Scientist: How does a nanobody grip a site where exposed strands mix greasy and aromatic side chains with polar ones, beside a helix carrying both charges? The target is a PqqD family protein from Streptomyces.

Target sequence: MPDLHPASTVHATITERGGMLLDVRGRGRWYALTGSGALWWRHLAKGATADEAADAVAAHFGSDPERVRADMRNLARELQDRRLLHVYSRGRWHR

Starting nanobody: QVQLVESGGGLVQAGGSLTLSCVASGRTSSIYIMGWFRQAPGKEREFVAAITRAAGITNYADSVKGRFTISRDDAKNTVYLQMNSLKPEETAVYYCAAESVVRVGGKNEYTRYWGQGTQVTVSS

Computed backbone of the complex, before any changes:
């Protein structure tokens, strides 16, 4: 299970209706989050795994947990591609 | 295919105020975020402020918090930057930026657009 961590330079504004992620270094990276994405990010930033955060989102909105997990994995991939979220691989003895 | 046109720049005394405007045209329905960057001579372009389209979530560079306000008029595809208590070090070309998202083949494709910039000069 990869550890997903917000990049240390990312600032987040999180509300009930959505959020914004912002990395002001360099040319500036930004991303607008939906309400579900914002809640997912909040859980992740507090130390939840990606799937634990997705399950919390599903419980909050009364949604199918497997659908939400798929949606949040897609979000995580997009955020990694945008360099707003890092995957920390543990050493090879943790793989 | 989005065009951004800034206006409102000019010369102002330190402590003064200016309002910048940025009008988006073209395929604006896919724009999900707009904002402002600036570039002073000899420096890298830096973030100033941004606002999301859907929820109106705002964020600001620490150096401008409390003095600058970003807002939007979605009917006009326009964002505004109200700049108060301006300092000489805020002299720069201010650029509007927007980012669009289009879903292609089940994946989101992102494109960033830039205006040509408007000069703001703050004299001491």
């Amino acid at each position: 299970m990869p550890d997903l961590h917000p990049a240390s330079t990312v600032h987040a504004t999180i509300t009930e209706r959505g959020g914004m992620l912002l990395d002001v270094r360099g040319r500036g990276r930004w991303y607008a989050l939906t309400g579900s994405g914002a809640l997912w990010w909040r859980h992740l930033a507090k130390g939840a795994t990606a799937d634990e955060a997705a399950d919390a989102v599903a419980a909050h909105f009364g949604s199918d947990p497997e659908r939400v997990r798929a949606d949040m994995r897609n979000l995580a991939r997009e955020l990694q591609d945008r360099r707003l979220l890092h995957v920390y691989s543990r050493g090879r003895w943790h793989r | 295919q989005v065009q951004l046109v800034e206006s409102g720049g000019g010369l102002v005394q330190a402590g003064g105020s200016l309002t910048l405007s940025c009008v988006a045209s073209g395929r604006t329905s896919s724009i999900y975020i707009m904002g402002w960057f600036r570039q002073a001579p000899g420096k890298e372009r830096e973030f100033v402020a941004a606002i999301t389209r859907a929820a109106g979530i705002t964020n600001y560079a620490d150096s401008v918090k409390g003095r600058f306000t970003i807002s939007r008029d979605d009917a006009k595809n326009t964002v505004y930057l109200q700049m108060n208590s301006l300092k000489p070090e805020e002299t720069a070309v201010y650029y509007c930026a927007a980012e669009s998202v289009v879903r292609v083949g089940g994946k989101n494709e992102y494109t960033r657009y830039w205006g040509q910039g408007t000069q703001v000069t703050v004299s001491s």

Colleague: It has to cover the nonpolar surface without stranding polar groups. The structures and changes in binding are all computed, and none is confirmed by measurement. Numbering runs sequentially along each chain, not by an antibody scheme. Each variant is compared with the reference, the best design so far.

Scientist: What happens to binding if we go with N59W, in the binder's CDR2?

Colleague: It's predicted to weaken. The asparagine hydrogen-bonds to target T13 and packs against M20. Tryptophan touches both but makes no such bond, so in this setting the extra bulk apparently doesn't repay the loss.

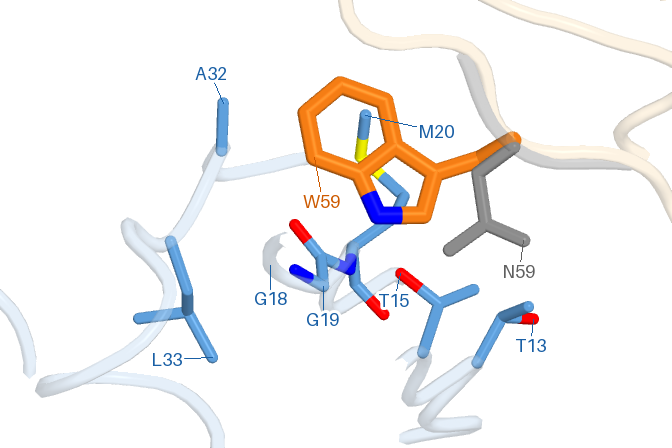
N59W near target T13 and M20, with the old side chain gray, the new one orange and target residues blue. Each close-up shows one of several predicted models, with close polar atoms joined by dashes; the text goes by what most predictions agree on, which may be fewer bonds.

Scientist: True or false: R112L, in CDR3, would boost affinity.

Colleague: False; predicted affinity falls sharply. The arginine hydrogen-bonds to the backbone of target R27 and G28 and lies against W30, though it sits near the like charge of R82. Leucine can't donate those bonds, which may be why the variant has no reliable placement on the target.

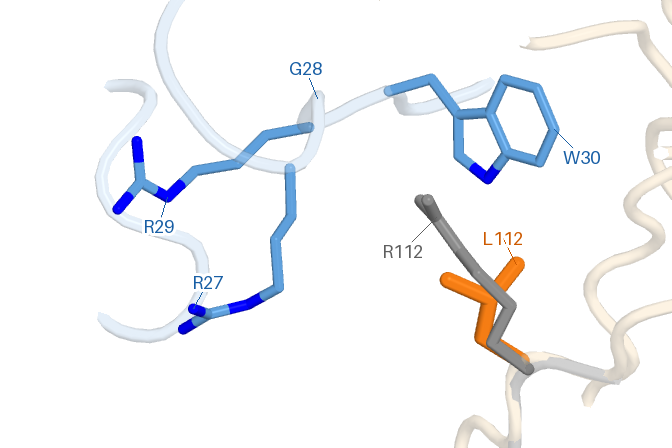
R112L with target R27, G28 and W30.

Scientist: True or false: the variant with I33Y in CDR1 and I51L in CDR2 would outperform the reference.

Colleague: False, it's expected to underperform badly. Binder I33 rests on target M20 and W30, while I51 only grazes M20. A tyrosine might crowd that nonpolar patch, but the modelled complex is too uncertain to show it, and either replacement could be responsible.

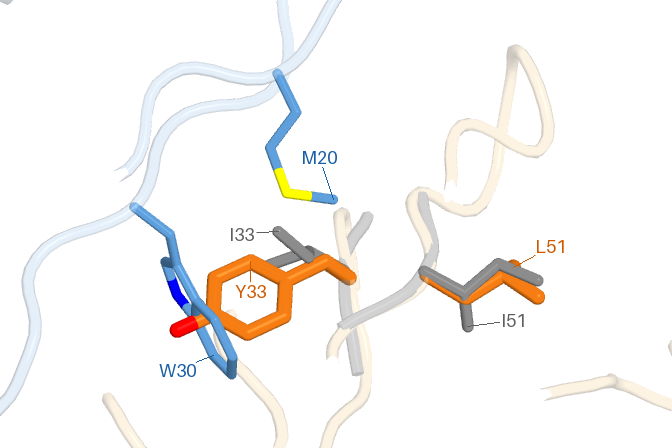
I33Y and I51L with target M20 and W30.

Scientist: I'm deciding whether to order G35N with N59D. Does it bind better or worse?

Colleague: Much worse, by prediction, with no dependable binding mode. G35, in the binder's CDR1, lies at the edge of target W30, where a side chain may not fit. Aspartate at 59 would bring a charge next to the target's nonpolar M20. Both are plausible costs, and this pair can't separate them.

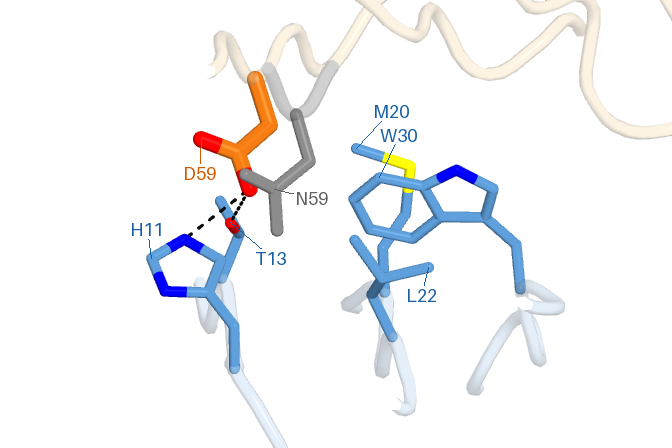
N59D with target T13, M20 and L22.

Scientist: Is complex formation favoured or disfavoured by A98L with R112S, both in CDR3?

Colleague: Strongly disfavoured in the model, which can't settle on a pose. Binder A98 hardly reaches target W30, and serine is probably too short to reproduce the arginine's bonds to the target backbone. That fits the R112L result, although A98L may contribute.

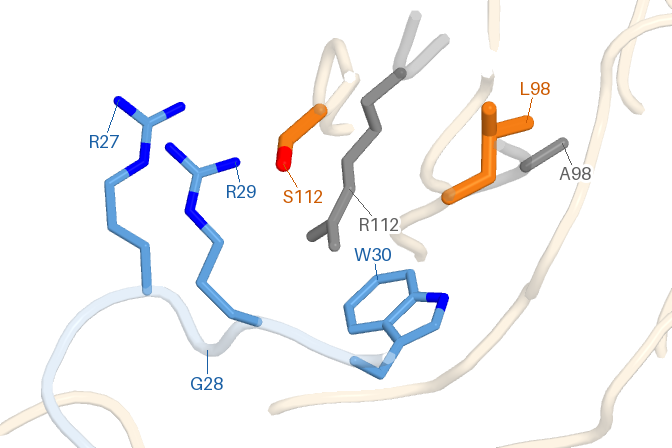
R112S and A98L with target R27, G28 and W30.

Scientist: Characterise the effect of R112E on binding.

Colleague: Very unfavourable, as computed, and again the placement is uncertain. Reversing the charge might seem a way to attract target R82, but glutamate can't donate hydrogen bonds to backbone carbonyls. I infer that the arginine's hold on the R27 and G28 loop outweighs any repulsion from R82.

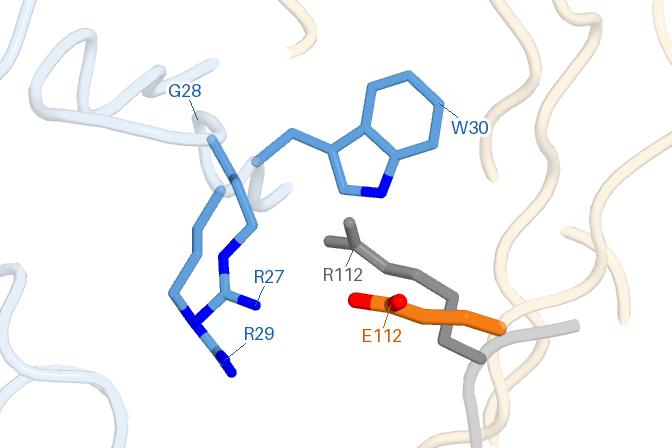
R112E with target R27, G28 and W30.

Scientist: What happens if we go with Y32T in CDR1 and V102R in CDR3?

Colleague: Predicted binding improves, and this becomes the reference. Binder Y32 packs against target A32, whereas the smaller threonine only brushes it. Neither valine nor arginine at 102 makes a lasting contact. The contacts don't explain the gain, and neither replacement can take the credit alone.

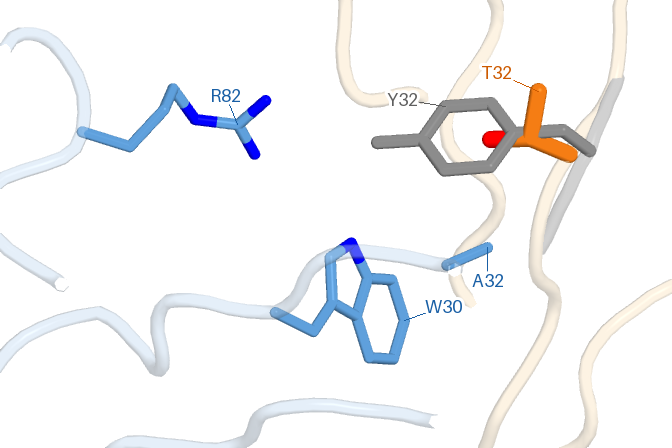
Y32T with target W30, A32 and R82.

Scientist: True or false: I51P with T58P, both in CDR2, would raise affinity.

Colleague: False; computed affinity drops steeply, and no convincing pose emerges. Binder I51 only skims target M20, and T58 skims T13 and M20. Proline removes a backbone hydrogen-bond donor and restricts the chain, so the pair may distort the segment that presents their neighbours T52, I57 and N59.

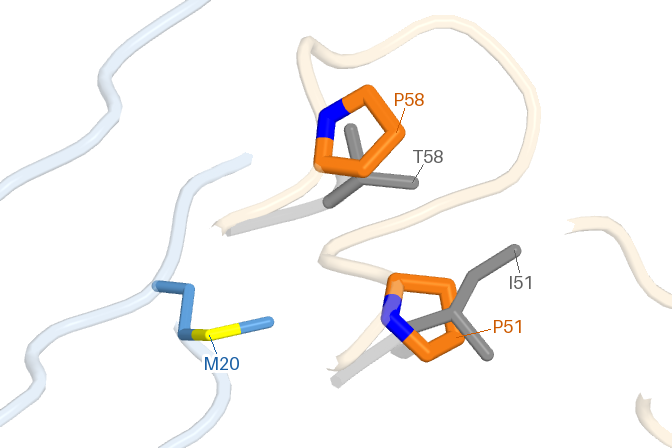
I51P and T58P with target M20.

Scientist: True or false: A55G in CDR2 with N108S in CDR3 would outperform the reference.

Colleague: False, it's predicted to underperform. Glycine gives up most of the alanine's contact with target R17, while serine keeps the asparagine's hydrogen bond to E78. Elsewhere, the backbone of binder T58 gains a bond to target T13, but N59 leaves L22 and Y110 loses its bond to Y31. The cost may be spread across those shifts.

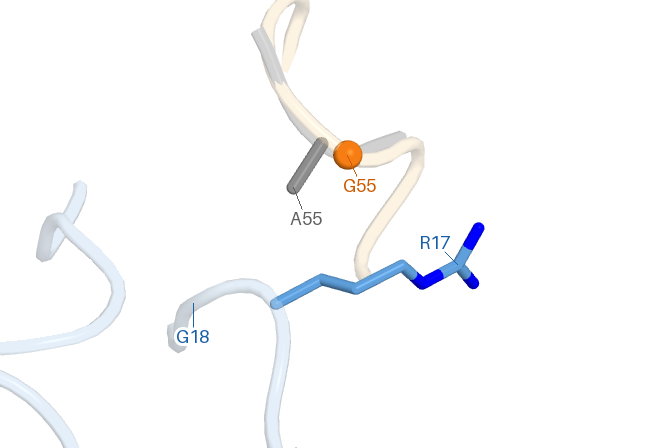
A55G with target R17 and G18.

Scientist: Suppose I order N59Y with Y110R, the latter in CDR3. Better or worse?

Colleague: Far worse, the prediction says. Tyrosine at 59 hydrogen-bonds to target H11 instead of T13, keeping L22 but leaving M20. Binder Y110 bonds to target Y31 and E78 and packs against Y31 and R82. Arginine retains the Y31 bond and the packing and forms a salt bridge with E78, but puts positive charge beside R82. That repulsion, the lost ring or the shift at 59 could each outweigh the bridge.

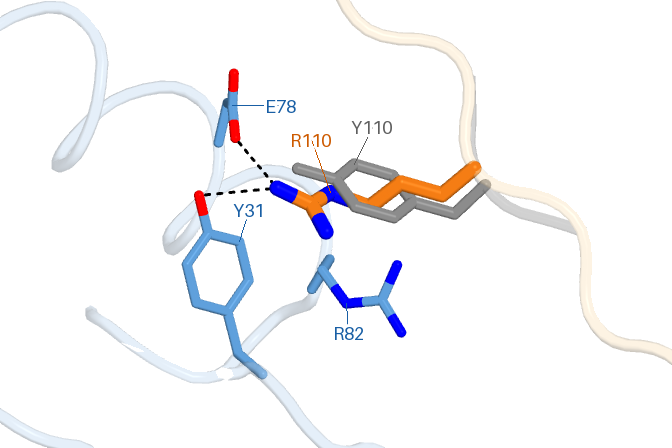
Y110R with target Y31, E78 and R82.

Scientist: Is complex formation favoured or disfavoured by A50I, in CDR2?

Colleague: Heavily disfavoured in the calculation. The alanine sits against target M20 and W30. Isoleucine keeps both and reaches L22, but the binder's framework F47 loses contact with W30. The space seems already filled, so a branched side chain disturbs its neighbour's packing.

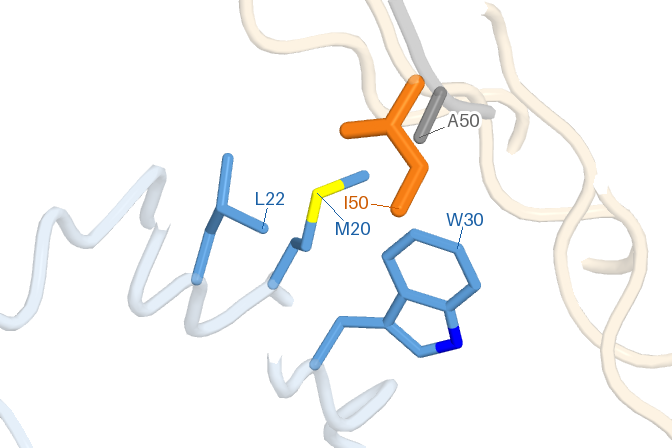
A50I with target M20, L22 and W30.

Scientist: How would you characterise I33V?

Colleague: Unfavourable: modelled binding suffers. One carbon shorter, valine keeps target W30 but no longer reaches M20. Binder F47 also loses V24 and N59 loses L22, although the T58 backbone gains a bond to T13. Isoleucine's length probably helps seat the surrounding nonpolar contacts.

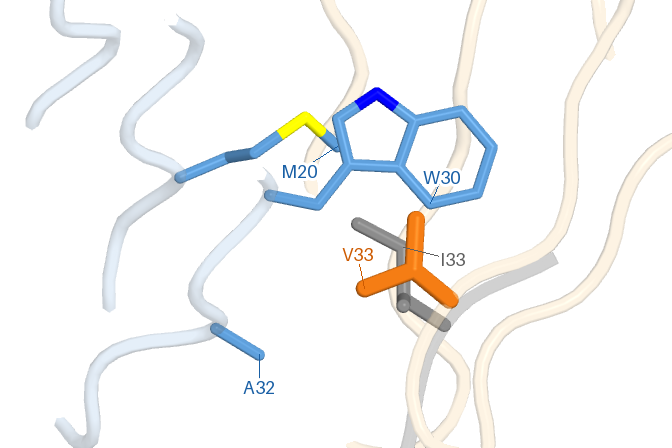
I33V with target M20, W30 and A32.

Scientist: What happens with I57Q in CDR2 and A97Y in CDR3?

Colleague: Binding is expected to get much weaker, and the pose is unresolved. Binder I57 lies across target T13, T15, G18 and G19, where the glycines leave a flat surface that a polar, flexible glutamine may suit poorly. A97 sits against W30, where tyrosine may be too large. Either could account for it.

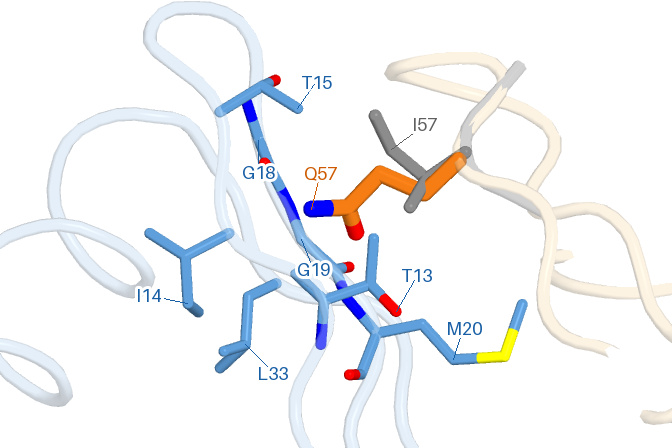
I57Q with target T13, T15, G18 and G19.

Scientist: True or false: N59S with Y110F would boost affinity.

Colleague: True, predicted affinity goes up, making this the new reference. Serine keeps the bond to target T13 and the contact with M20, but lets go of L22. Phenylalanine lacks the hydroxyl that bonded to Y31 and E78, yet packs against both, and against R82. Perhaps the ring matters more than bonds that must compete with water, but the two replacements share this result.

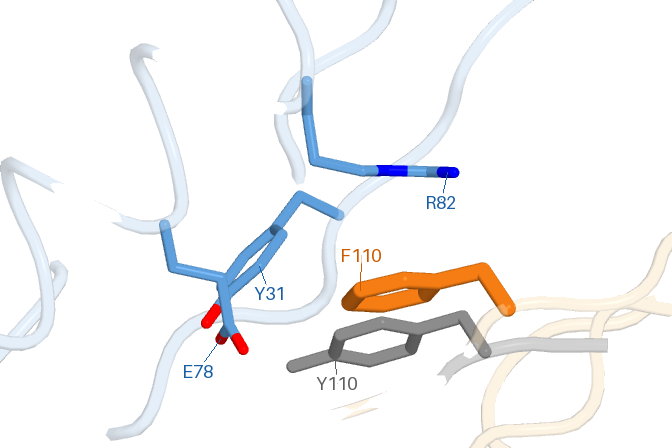
Y110F with target Y31, E78 and R82.

Scientist: True or false: the S59W variant would outperform that reference.

Colleague: True, it's predicted to, and it takes over as the reference. Tryptophan gives up the bond to target T13 and spreads over M20, L22 and V24. Binder F47 also picks up G28, and E99 regains a hydrogen bond to W30. In the starting design, tryptophan here lay against T13 and M20 and fared worse than asparagine. Now it replaces serine, in a binder altered at 32, 102 and 110, and covers a more nonpolar patch, so its value seems to depend on context.

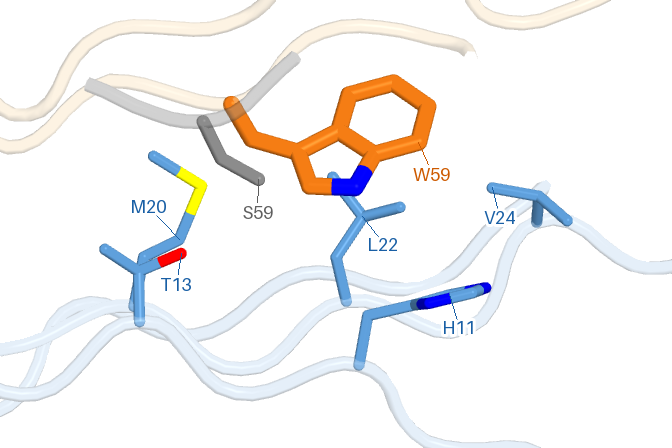
S59W with target T13, M20, L22 and V24.

Scientist: Would I33V bind better or worse if I ordered it on this background?

Colleague: Much worse, according to the model. The isoleucine now touches target W30, Y31 and A32, while valine touches M20 and W30. Binder A50 loses M20, F37 takes over G28 from F47, W59 reaches H11, and R112 comes near the like-charged R82. On both backgrounds, shortening this side chain appears to unsettle the wider interface.

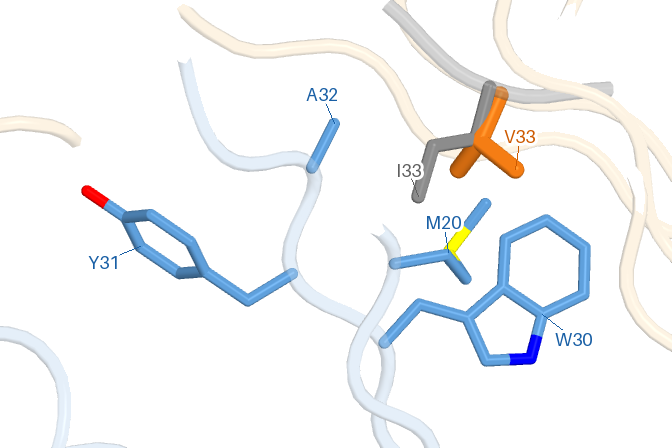
I33V with target M20, W30, Y31 and A32.

Scientist: Is complex formation favoured or disfavoured by A55T with F110Y?

Colleague: It's predicted to be strongly disfavoured. Threonine still touches target R17, but the backbone hydrogen bond that A55 makes to it is gone. Tyrosine restores the bonds to Y31 and E78. Meanwhile, binder W59 trades V24 for H11, G28 passes from F47 to F37, and R112 approaches R82. Neither replacement is isolated, but restoring those bonds isn't enough to carry the pair.

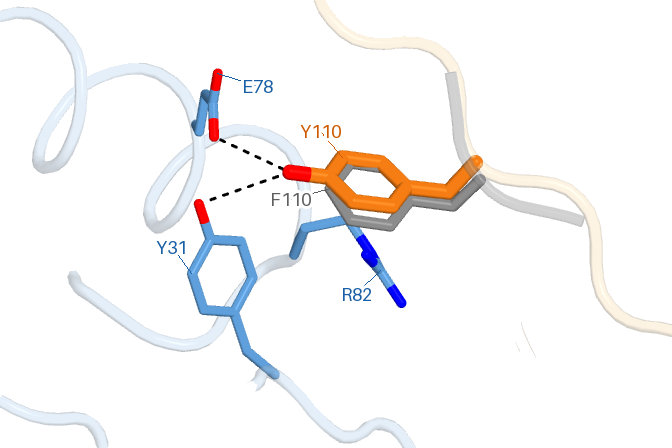
F110Y with target Y31, E78 and R82.

Scientist: Characterise the effect of G35L.

Colleague: Highly unfavourable in the prediction, with no trustworthy pose. The glycine only just meets target W30, but a faint contact needn't mean spare room. Leucine probably collides with that ring or with the binder residues around it, which would also fit the variant containing G35N.

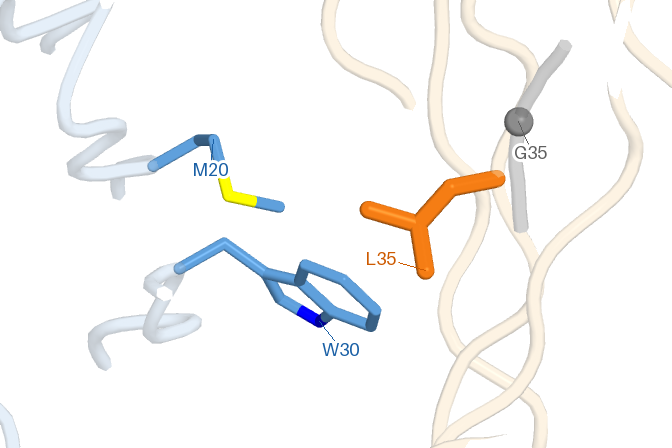
G35L with target M20 and W30.

Scientist: Which design comes out best overall?

Colleague: The one carrying Y32T, V102R, Y110F and tryptophan at 59, reached by way of serine. It's predicted to bind far better than the start, with a confidently modelled interface.

Final nanobody: QVQLVESGGGLVQAGGSLTLSCVASGRTSSITIMGWFRQAPGKEREFVAAITRAAGITWYADSVKGRFTISRDDAKNTVYLQMNSLKPEETAVYYCAAESVRRVGGKNEFTRYWGQGTQVTVSS

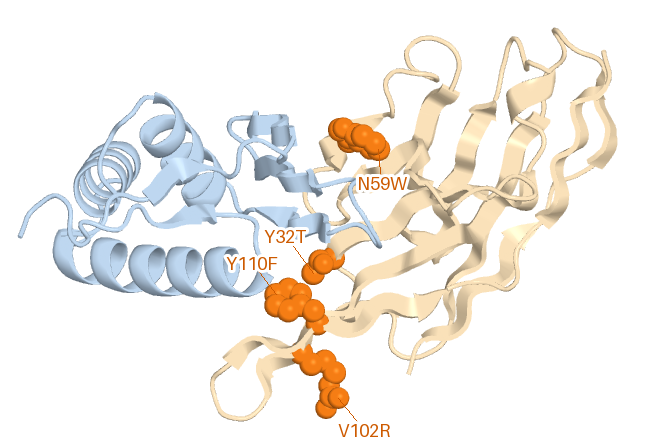
The whole final complex, with the target pale blue, the binder pale orange and side chains that differ from the start as orange spheres.

Scientist: So what does this target want from a binder?

Colleague: The predictions favour a close nonpolar fit around target W30 and M20. That means isoleucine at binder 33, the framework rings F37 and F47, and small residues at 35, 50 and probably 97. Tryptophan suits 59 when it can lie across M20, L22 and V24. Binder I57 covers the patch by G18 and G19 and A55 meets R17, though neither is tested alone.

On the CDR3 side, they favour arginine at 112 to bond with the backbone of target R27 and G28. The best design also sets an uncharged ring, F110, against Y31, E78 and R82, while E99 pairs with R82 and N108 bonds to E78. The predictions argue against shortening 33, enlarging 35 or 50, replacing R112, or putting prolines at 51 and 58 together. An added hydrogen bond or salt bridge is no guarantee of a predicted gain, especially when the packing around it shifts.